Glycine, the residue with no side chain, dominates this site on a DHHA1 domain-containing protein from Streptomyces. Two runs of it leave the backbone exposed, with hydrophobic and charged side chains nearby.

Target sequence: LQAAAGLAESAKDIKGVADVTGQVPDGTTADDQRKLVLDVRGRNQGGRAAVVALFSGVNGKPLTVIATNEAARERGLMAGELVRTAAKSLGGGGGGKPDVAQGGGQNPAAVGEAVVAVERLVADTAK

Starting minibinder: SLEEALEKIYERLPEDKRAEVRRFVRENPNFAEAASENPEFRKAFLRALDMYVPDEIIDEVISQ

Folding the sequences together gives this model.
């Protein structure tokens, strides 16, 4: 909850999209990670397009939850596509709706690559 | 288990949605493997199905 405000404030600007990518403490449950992602998304001010991608480790394997707001989706940024690109780097898979999607993988060392992949897809998709 | 959760989901879906879920499992083998090994990954995997499965069904299956 307190972490949600800090994560929201850490957003990068990628071609006018507020992009929050970060790691949460290992051991964060899947439910709590999802709640946190949605909380961070809801804190985006000004109606800007927002993408939130959080990563955690569970039992040494990475989980990710990615969410988008409506403005981001209007620009073609769909959570399901973003999560699939992140999960590919993690050696796993994912899916979900355009507004929130979840994924997981096998390779915890690849979280940095997954973050870069998400950022690149946001930059390539945003106009 | 993941298999038990999927059976409960299949019982409540029309055949076209069952086929979609089966395809997702087949196309995401490493995620499915992690979901079979760990309850937190199982929850995440089941949530990933919400593009095919109503959230109410997912919520109920996760809570069991």
């Amino acid at each position: 909850l307190q972490a949600a405000a800090g994560l929201a404030e850490s957003a990068k600007d990628i071609k006018g999209v507020a992009d929050v990518t970060g790691q949460v403490p290992d051991g964060t449950t899947a439910d709590d990670q999802r709640k946190l992602v949605l909380d961070v998304r809801g804190r985006n001010q000004g109606g800007r397009a927002a993408v939130v991608a959080l990563f955690s480790g569970v039992n040494g394997k990475p989980l990710t939850v990615i969410a988008t707001n409506e403005a981001a989706r209007e620009r073609g940024l769909m959570a399901g596509e973003l999560v699939r690109t992140a999960a590919k780097s993690l050696g796993g898979g994912g899916g979900g709706k355009p507004d929130v999607a979840q994924g997981g993988g096998q390779n915890p060392a690849a979280v940095g690559e997954a973050v870069v992949a998400v950022e690149r897809l946001v930059a390539d998709t945003a106009k | 288990s993941l298999e038990e959760a999927l059976e409960k989901i299949y019982e409540r879906l029309p055949e076209d949605k069952r086929a979609e879920v089966r395809r997702f499992v087949r196309e995401n083998p490493n995620f499915a493997e992690a979901a079979s090994e760990n309850p937190e990954f199982r929850k995440a995997f089941l949530r990933a199905l919400d593009m095919y499965v109503p959230d109410e069904i997912i919520d109920e299956v996760i809570s069991q």

All structures and binding effects here are computed, and only experiments could confirm them. Each design is compared with the reference, the best design so far. Residues belong to the binder unless marked as the target's.

What do Ala19→Arg and Asn38→Asp do to the starting design? The pair is computed to be favorable and gives a new reference. Loop residue Asn38 only grazes target Val58 and Asn59, whereas Asp38 hydrogen-bonds to that asparagine. Position 19 makes no lasting contact either way, so the new bond is the likelier, though unproven, cause.

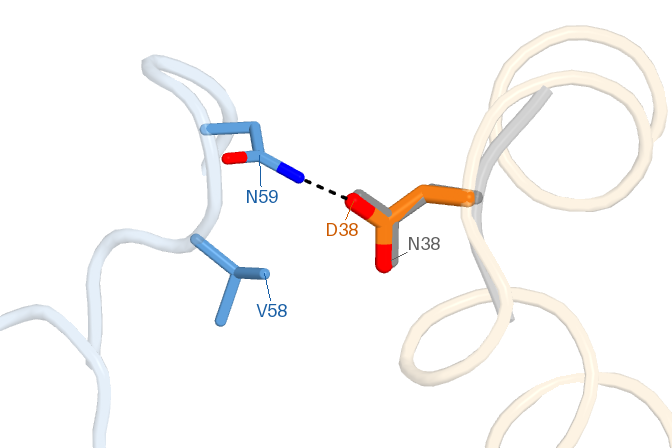
Asn38→Asp beside target Val58 and Asn59, with the old side chain gray, the new one orange and the target blue. In every panel, a dashed line is a polar contact in that particular model; some don't hold up in repeat predictions, and the text doesn't count them.

How do Phe24→Val, Ala44→Asn and Ala48→Ser fare? They are computed to be strongly unfavorable. Asn44 gains a hydrogen bond to the backbone of target Gly103, but Val24 cannot replace the ring that lay on target Gly94 and Gly95. Ser48 loses alanine's backbone bond to target Gly96, and Asn28 loses its bond to target Gly94. Uncovering the glycines probably outweighs the gain.

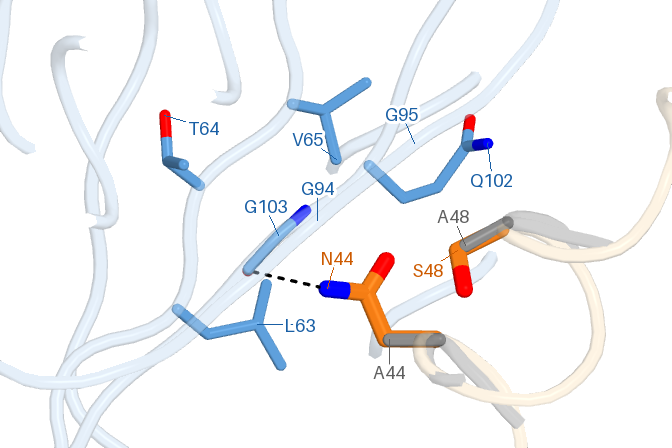
Ala44→Asn and Ala48→Ser near target Leu63, Gly95, Gln102 and Gly103.

What about Arg19→Glu, Glu33→Lys and Phe41→His? The computed effect is about neutral, so the reference stands. The two charge reversals make little or no contact. Phe41, in helix 4, rests on target Val58, Lys61, Pro62 and Leu63. Histidine keeps most of that packing and hydrogen-bonds to the backbone of target Lys61 and Pro62, perhaps offsetting its lower hydrophobicity.

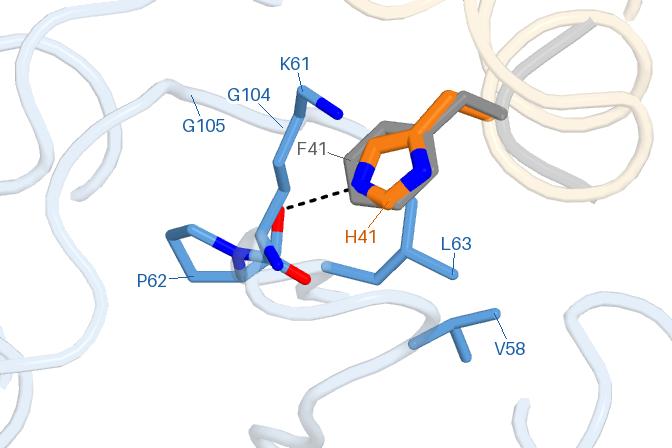
Phe41→His among target Val58, Lys61, Pro62 and Leu63.

Where do Glu40→Gln and Phe41→Tyr lead? This design is computed to be unfavorable. Tyrosine keeps phenylalanine's packing and adds the same backbone bonds as histidine. Gln40 still bonds to the backbone of target Ala30 but loses its charge and its contact with target Val58, while Asn28 lets go of the glycines. Either mutation could be responsible.

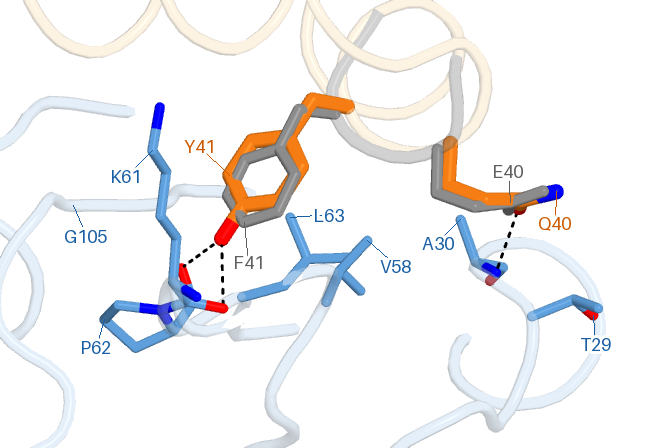
Glu40→Gln and Phe41→Tyr near target Thr29, Ala30, Val58 and Lys61.

What follows from Leu2→Phe, Ala34→Leu and Asp50→Ala? Computed to be favorable, all three pass into the new reference. In helix 3, Ala34 scarcely reaches the target, whereas leucine lies against target Lys61, Gly104, Gly105 and Gln106. Position 2 is off the interface, and Ala50 still touches target Lys97 without aspartate's hydrogen bond. Arg47 gains a salt bridge to target Asp31 as Glu37 loses one to target Lys61. Leucine filling a gap is the most plausible benefit, though it is not tested alone.

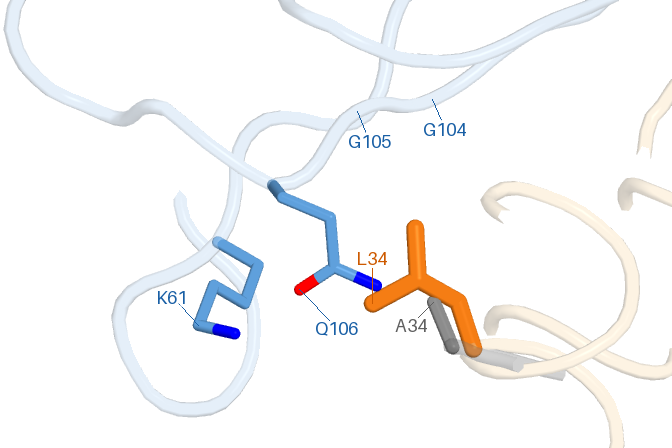
Ala34→Leu against target Lys61, Gly104, Gly105 and Gln106.

How does the interface take Glu40→Phe and Ala44→Asp? The result is computed to be very unfavorable. Phe40 keeps only target Val58, giving up target Thr29 and the bond to target Ala30. Asp44 puts a charge against hydrophobic target Leu63, where burial is probably costly. Phe24 and Phe31 each lose a glycine contact too.

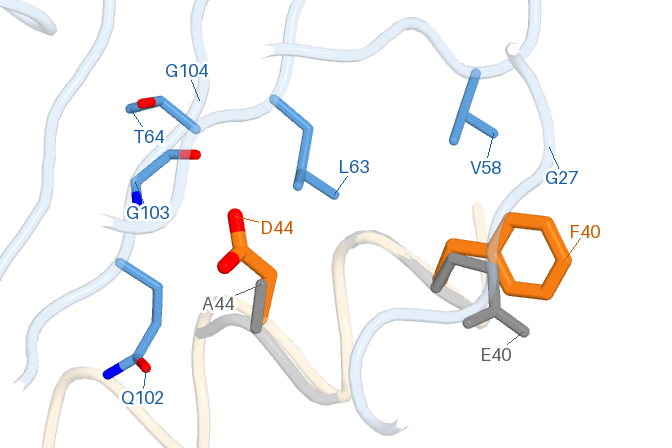
Glu40→Phe and Ala44→Asp near target Val58, Leu63, Gln102 and Gly103.

And Glu40→Asp with Ala50→Leu? These are computed to make little difference and are not kept. Aspartate preserves the charge and the backbone bond to target Ala30, while Leu50 touches target Lys97 as alanine does. Lys43 gains a salt bridge to target Asp31, possibly balancing glycine contacts lost by Phe24, Asn28 and Leu34.

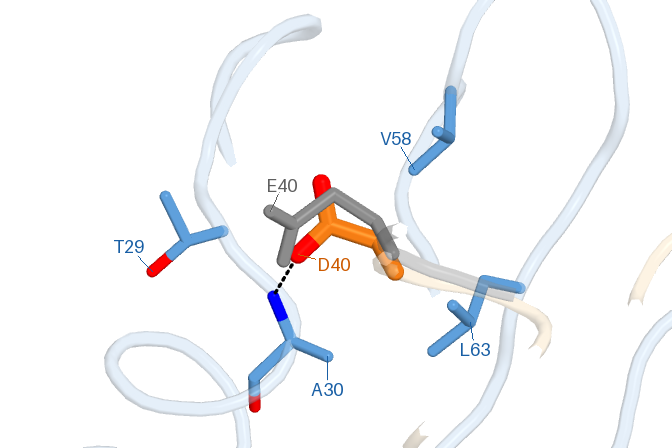
Glu40→Asp near target Thr29, Ala30, Val58 and Leu63.

What comes of Asn30→Ser and Leu34→Tyr? Together they are computed to be unfavorable. Asn30 hydrogen-bonds to target Gly91 and Gln106, and the shorter serine makes neither bond. Tyr34 adds its own bond to target Gln106 but leaves target Gly104, apparently an inadequate trade.

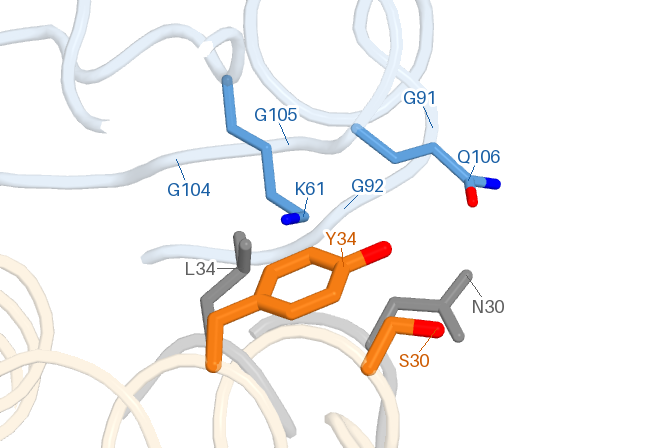
Asn30→Ser and Leu34→Tyr near target Gly91, Gly104 and Gln106.

What happens with Asn28→Gly, Phe41→Gln and Ala48→Tyr? The combination is computed to be severely unfavorable. No reliable binding arrangement emerges, so the new contacts are unknown. The mutations remove the side chain that bonds to target Gly94, take the ring from the hydrophobic patch, and add bulk where Ala48 meets the target backbone. Any of these might contribute.

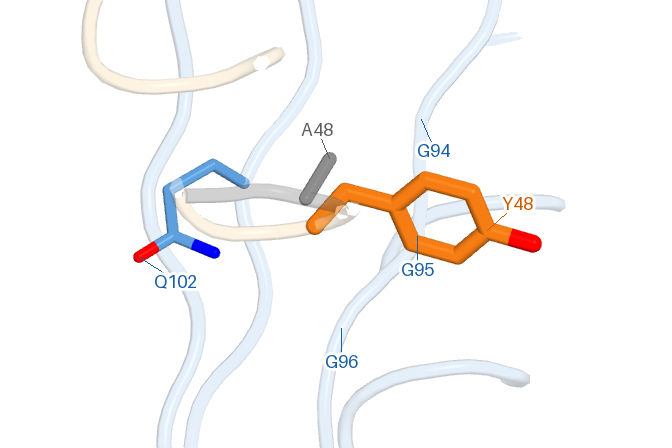
Ala48→Tyr, laid onto the reference's pose, beside target Gly94, Gly95, Gly96 and Gln102.

Do Lys8→Arg, Glu11→Ala and Met51→Glu matter? Their computed effect is essentially neutral, and the reference stays. Positions 8 and 11, in helix 1, have no persistent target contact, and loop residue 51 only brushes target Gly96 in either form. There seems little here to gain or lose.

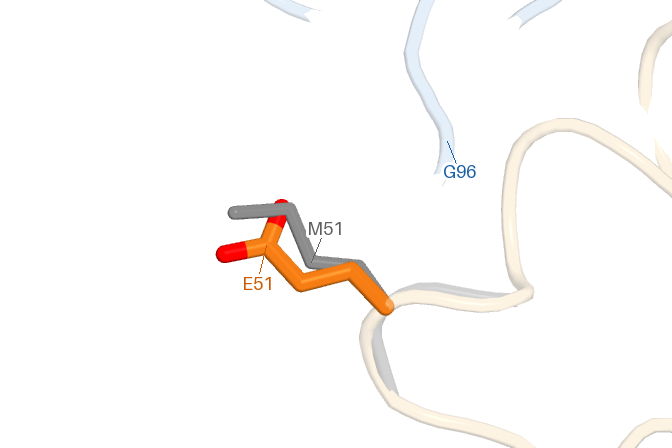
Met51→Glu beside target Gly96.

What is the effect of Phe24→Met, Leu34→Val and Arg47→Glu? It is computed to be strongly unfavorable. Met24 covers target Gly94 but not Gly95, and Val34 retains only target Lys61. Glu47 turns a like-charge encounter with target Arg34 into a salt bridge, but gives up the bridge to target Asp31. With one bridge swapped for another, lost packing is a likely cause.

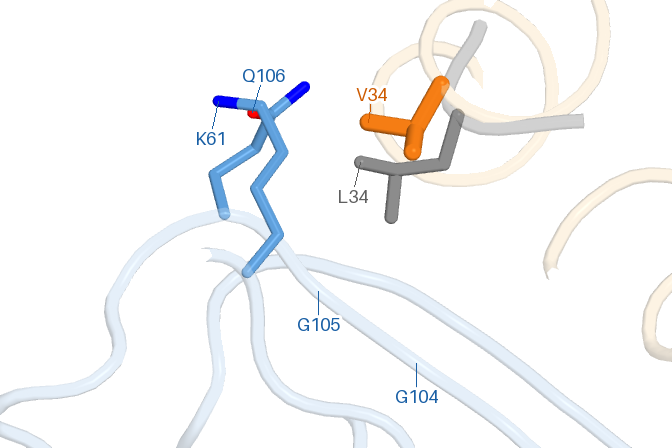
Leu34→Val near target Lys61, Gly104, Gly105 and Gln106.

How about Phe31→Trp, Leu34→Ile and Ala50→Asp? This set is computed to be highly unfavorable. Phe31 spans both glycine runs, on target Gly93, Gly94, Gly103 and Gly104. Tryptophan touches even more, yet Asn28 and Asn30 lose their hydrogen bonds, suggesting that the larger ring displaces its neighbors. Ile34 also misses target Gly104, and Asp50 touches target Lys97 without recovering its earlier bond.

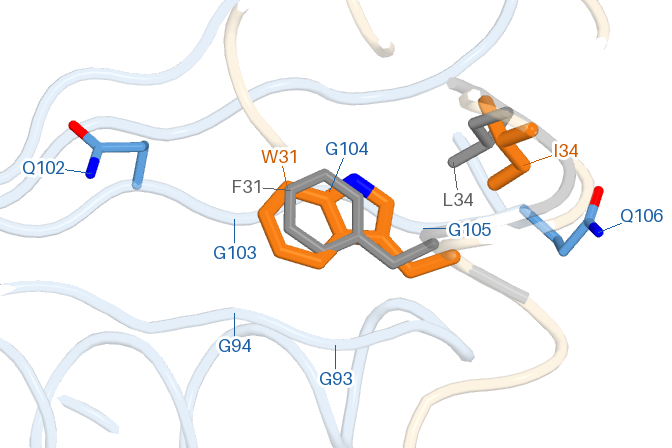
Phe31→Trp and Leu34→Ile over target Gly93, Gly94 and Gln102 through Gln106.

What do Glu33→Asp and Arg47→Asp bring? The change is computed to be unfavorable. Position 33 remains marginal. Asp47 makes a backbone bond to target Gln102 but forms no salt bridge with either target Asp31 or Arg34. Arginine's reach and its pairing with the acid seem worth the nearby positive charge.

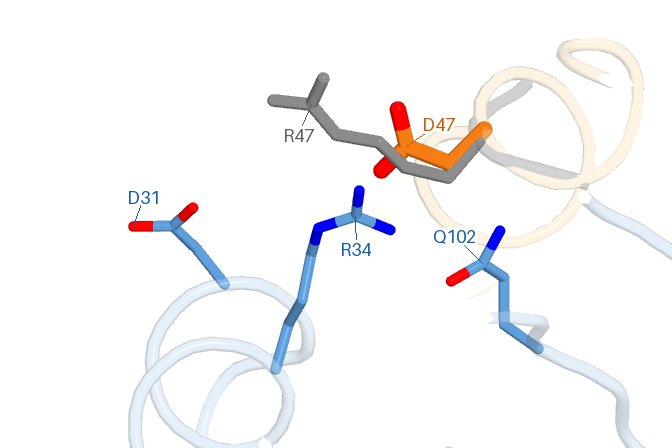
Arg47→Asp near target Asp31, Arg34 and Gln102.

How do Leu34→Val and Glu40→Tyr turn out? They are computed to be very unfavorable. Valine again holds only target Lys61. Tyr40 finds hydrogen bonds to target Thr28 and Ser56 and reaches target Leu63, but drops the bond to target Ala30. That residue lies at the start of a helix, where free backbone amides generally suit an acid, which may explain why the new contacts do not compensate.

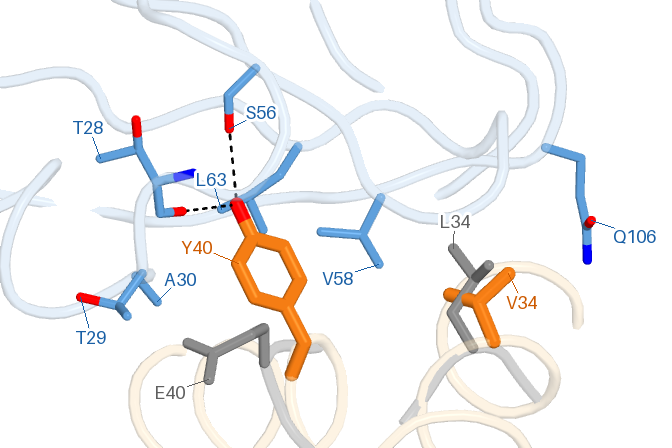
Leu34→Val and Glu40→Tyr near target Thr28, Ala30, Ser56, Leu63 and Gln106.

What results from Phe24→Met, Asn30→Lys and Phe41→Leu? A strongly unfavorable effect is computed. Met24 hardly meets target Gly94, and Lys30 bonds to target Gln106 but not Gly91. Leu41 touches target Leu63 and Gly104 while abandoning target Val58, Lys61 and Pro62. Flat rings probably cover these surfaces better than aliphatic chains do.

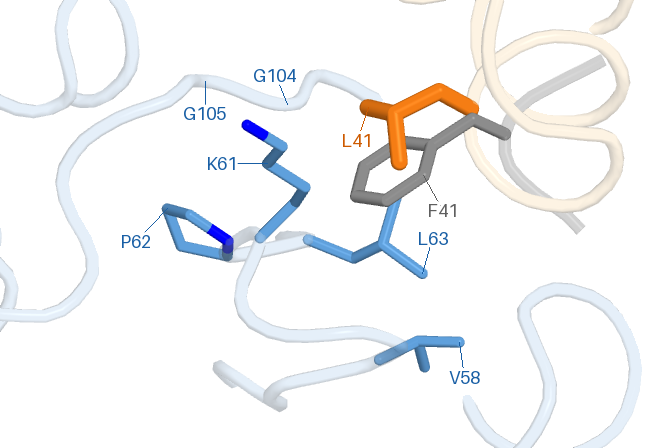
Phe41→Leu near target Val58, Lys61, Pro62, Leu63 and Gly104.

What changes with Met51→Gly and Asp55→Glu? The pair is computed to be roughly neutral and is not adopted. Position 51 stays peripheral. In helix 5, Glu55 loses aspartate's salt bridge to target Lys97, while Lys43 gains one to target Asp31. The bridge at this edge appears dispensable, or at least replaceable.

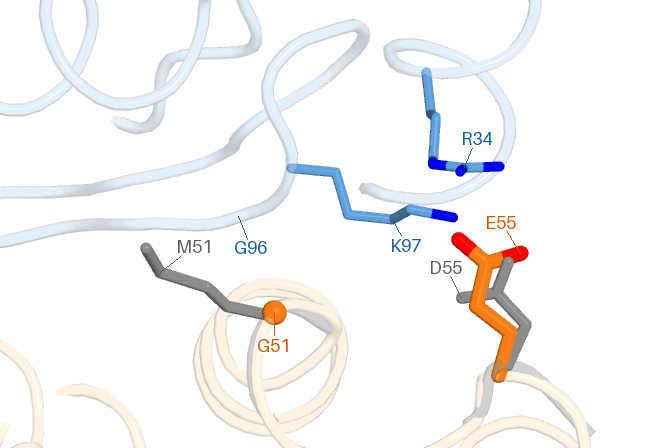
Met51→Gly and Asp55→Glu near target Arg34, Gly96 and Lys97.

The best design overall carries Leu2→Phe, Ala19→Arg, Ala34→Leu, Asn38→Asp and Asp50→Ala. It is computed to be far more favorable than the start, with a confidently modelled interface.

Final minibinder: SFEEALEKIYERLPEDKRREVRRFVRENPNFAELASEDPEFRKAFLRALAMYVPDEIIDEVISQ

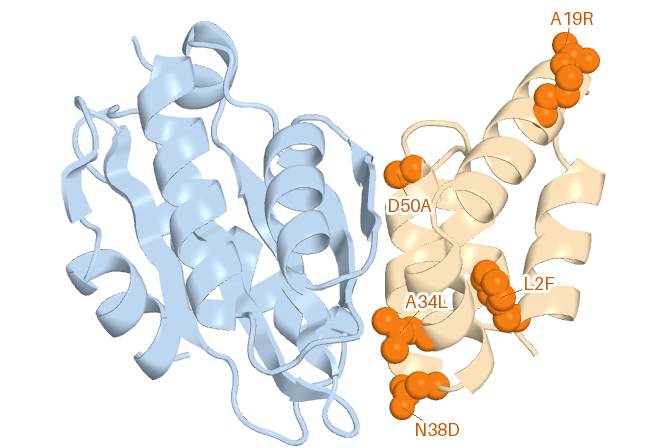
The final complex, with the target pale blue, the binder pale orange and side chains that differ from the start as orange spheres.

Because every design combines mutations, preferences at single positions are inferences. The predictions favor covering the target's glycines closely, with phenylalanine at 24 and 31, leucine at 34 and a small alanine at 48, where the two backbones bond. The hydrophobic patch around target Val58 and Leu63 appears to want a ring at 41, phenylalanine or possibly histidine, with alanine at 44.

Around this core, the predictions favor asparagines at 28 and 30 to bond with the glycine backbone, aspartate at 38 for target Asn59, an acid at 40 for the backbone of target Ala30, and arginine at 47 for target Asp31. Positions 50, 51 and 55 look more forgiving. They argue against removing the rings at 24 and 41 or enlarging the one at 31, and against valine, isoleucine or tyrosine at 34, aromatics at 40, larger polar residues at 44 and acids at 47, even when these add contacts.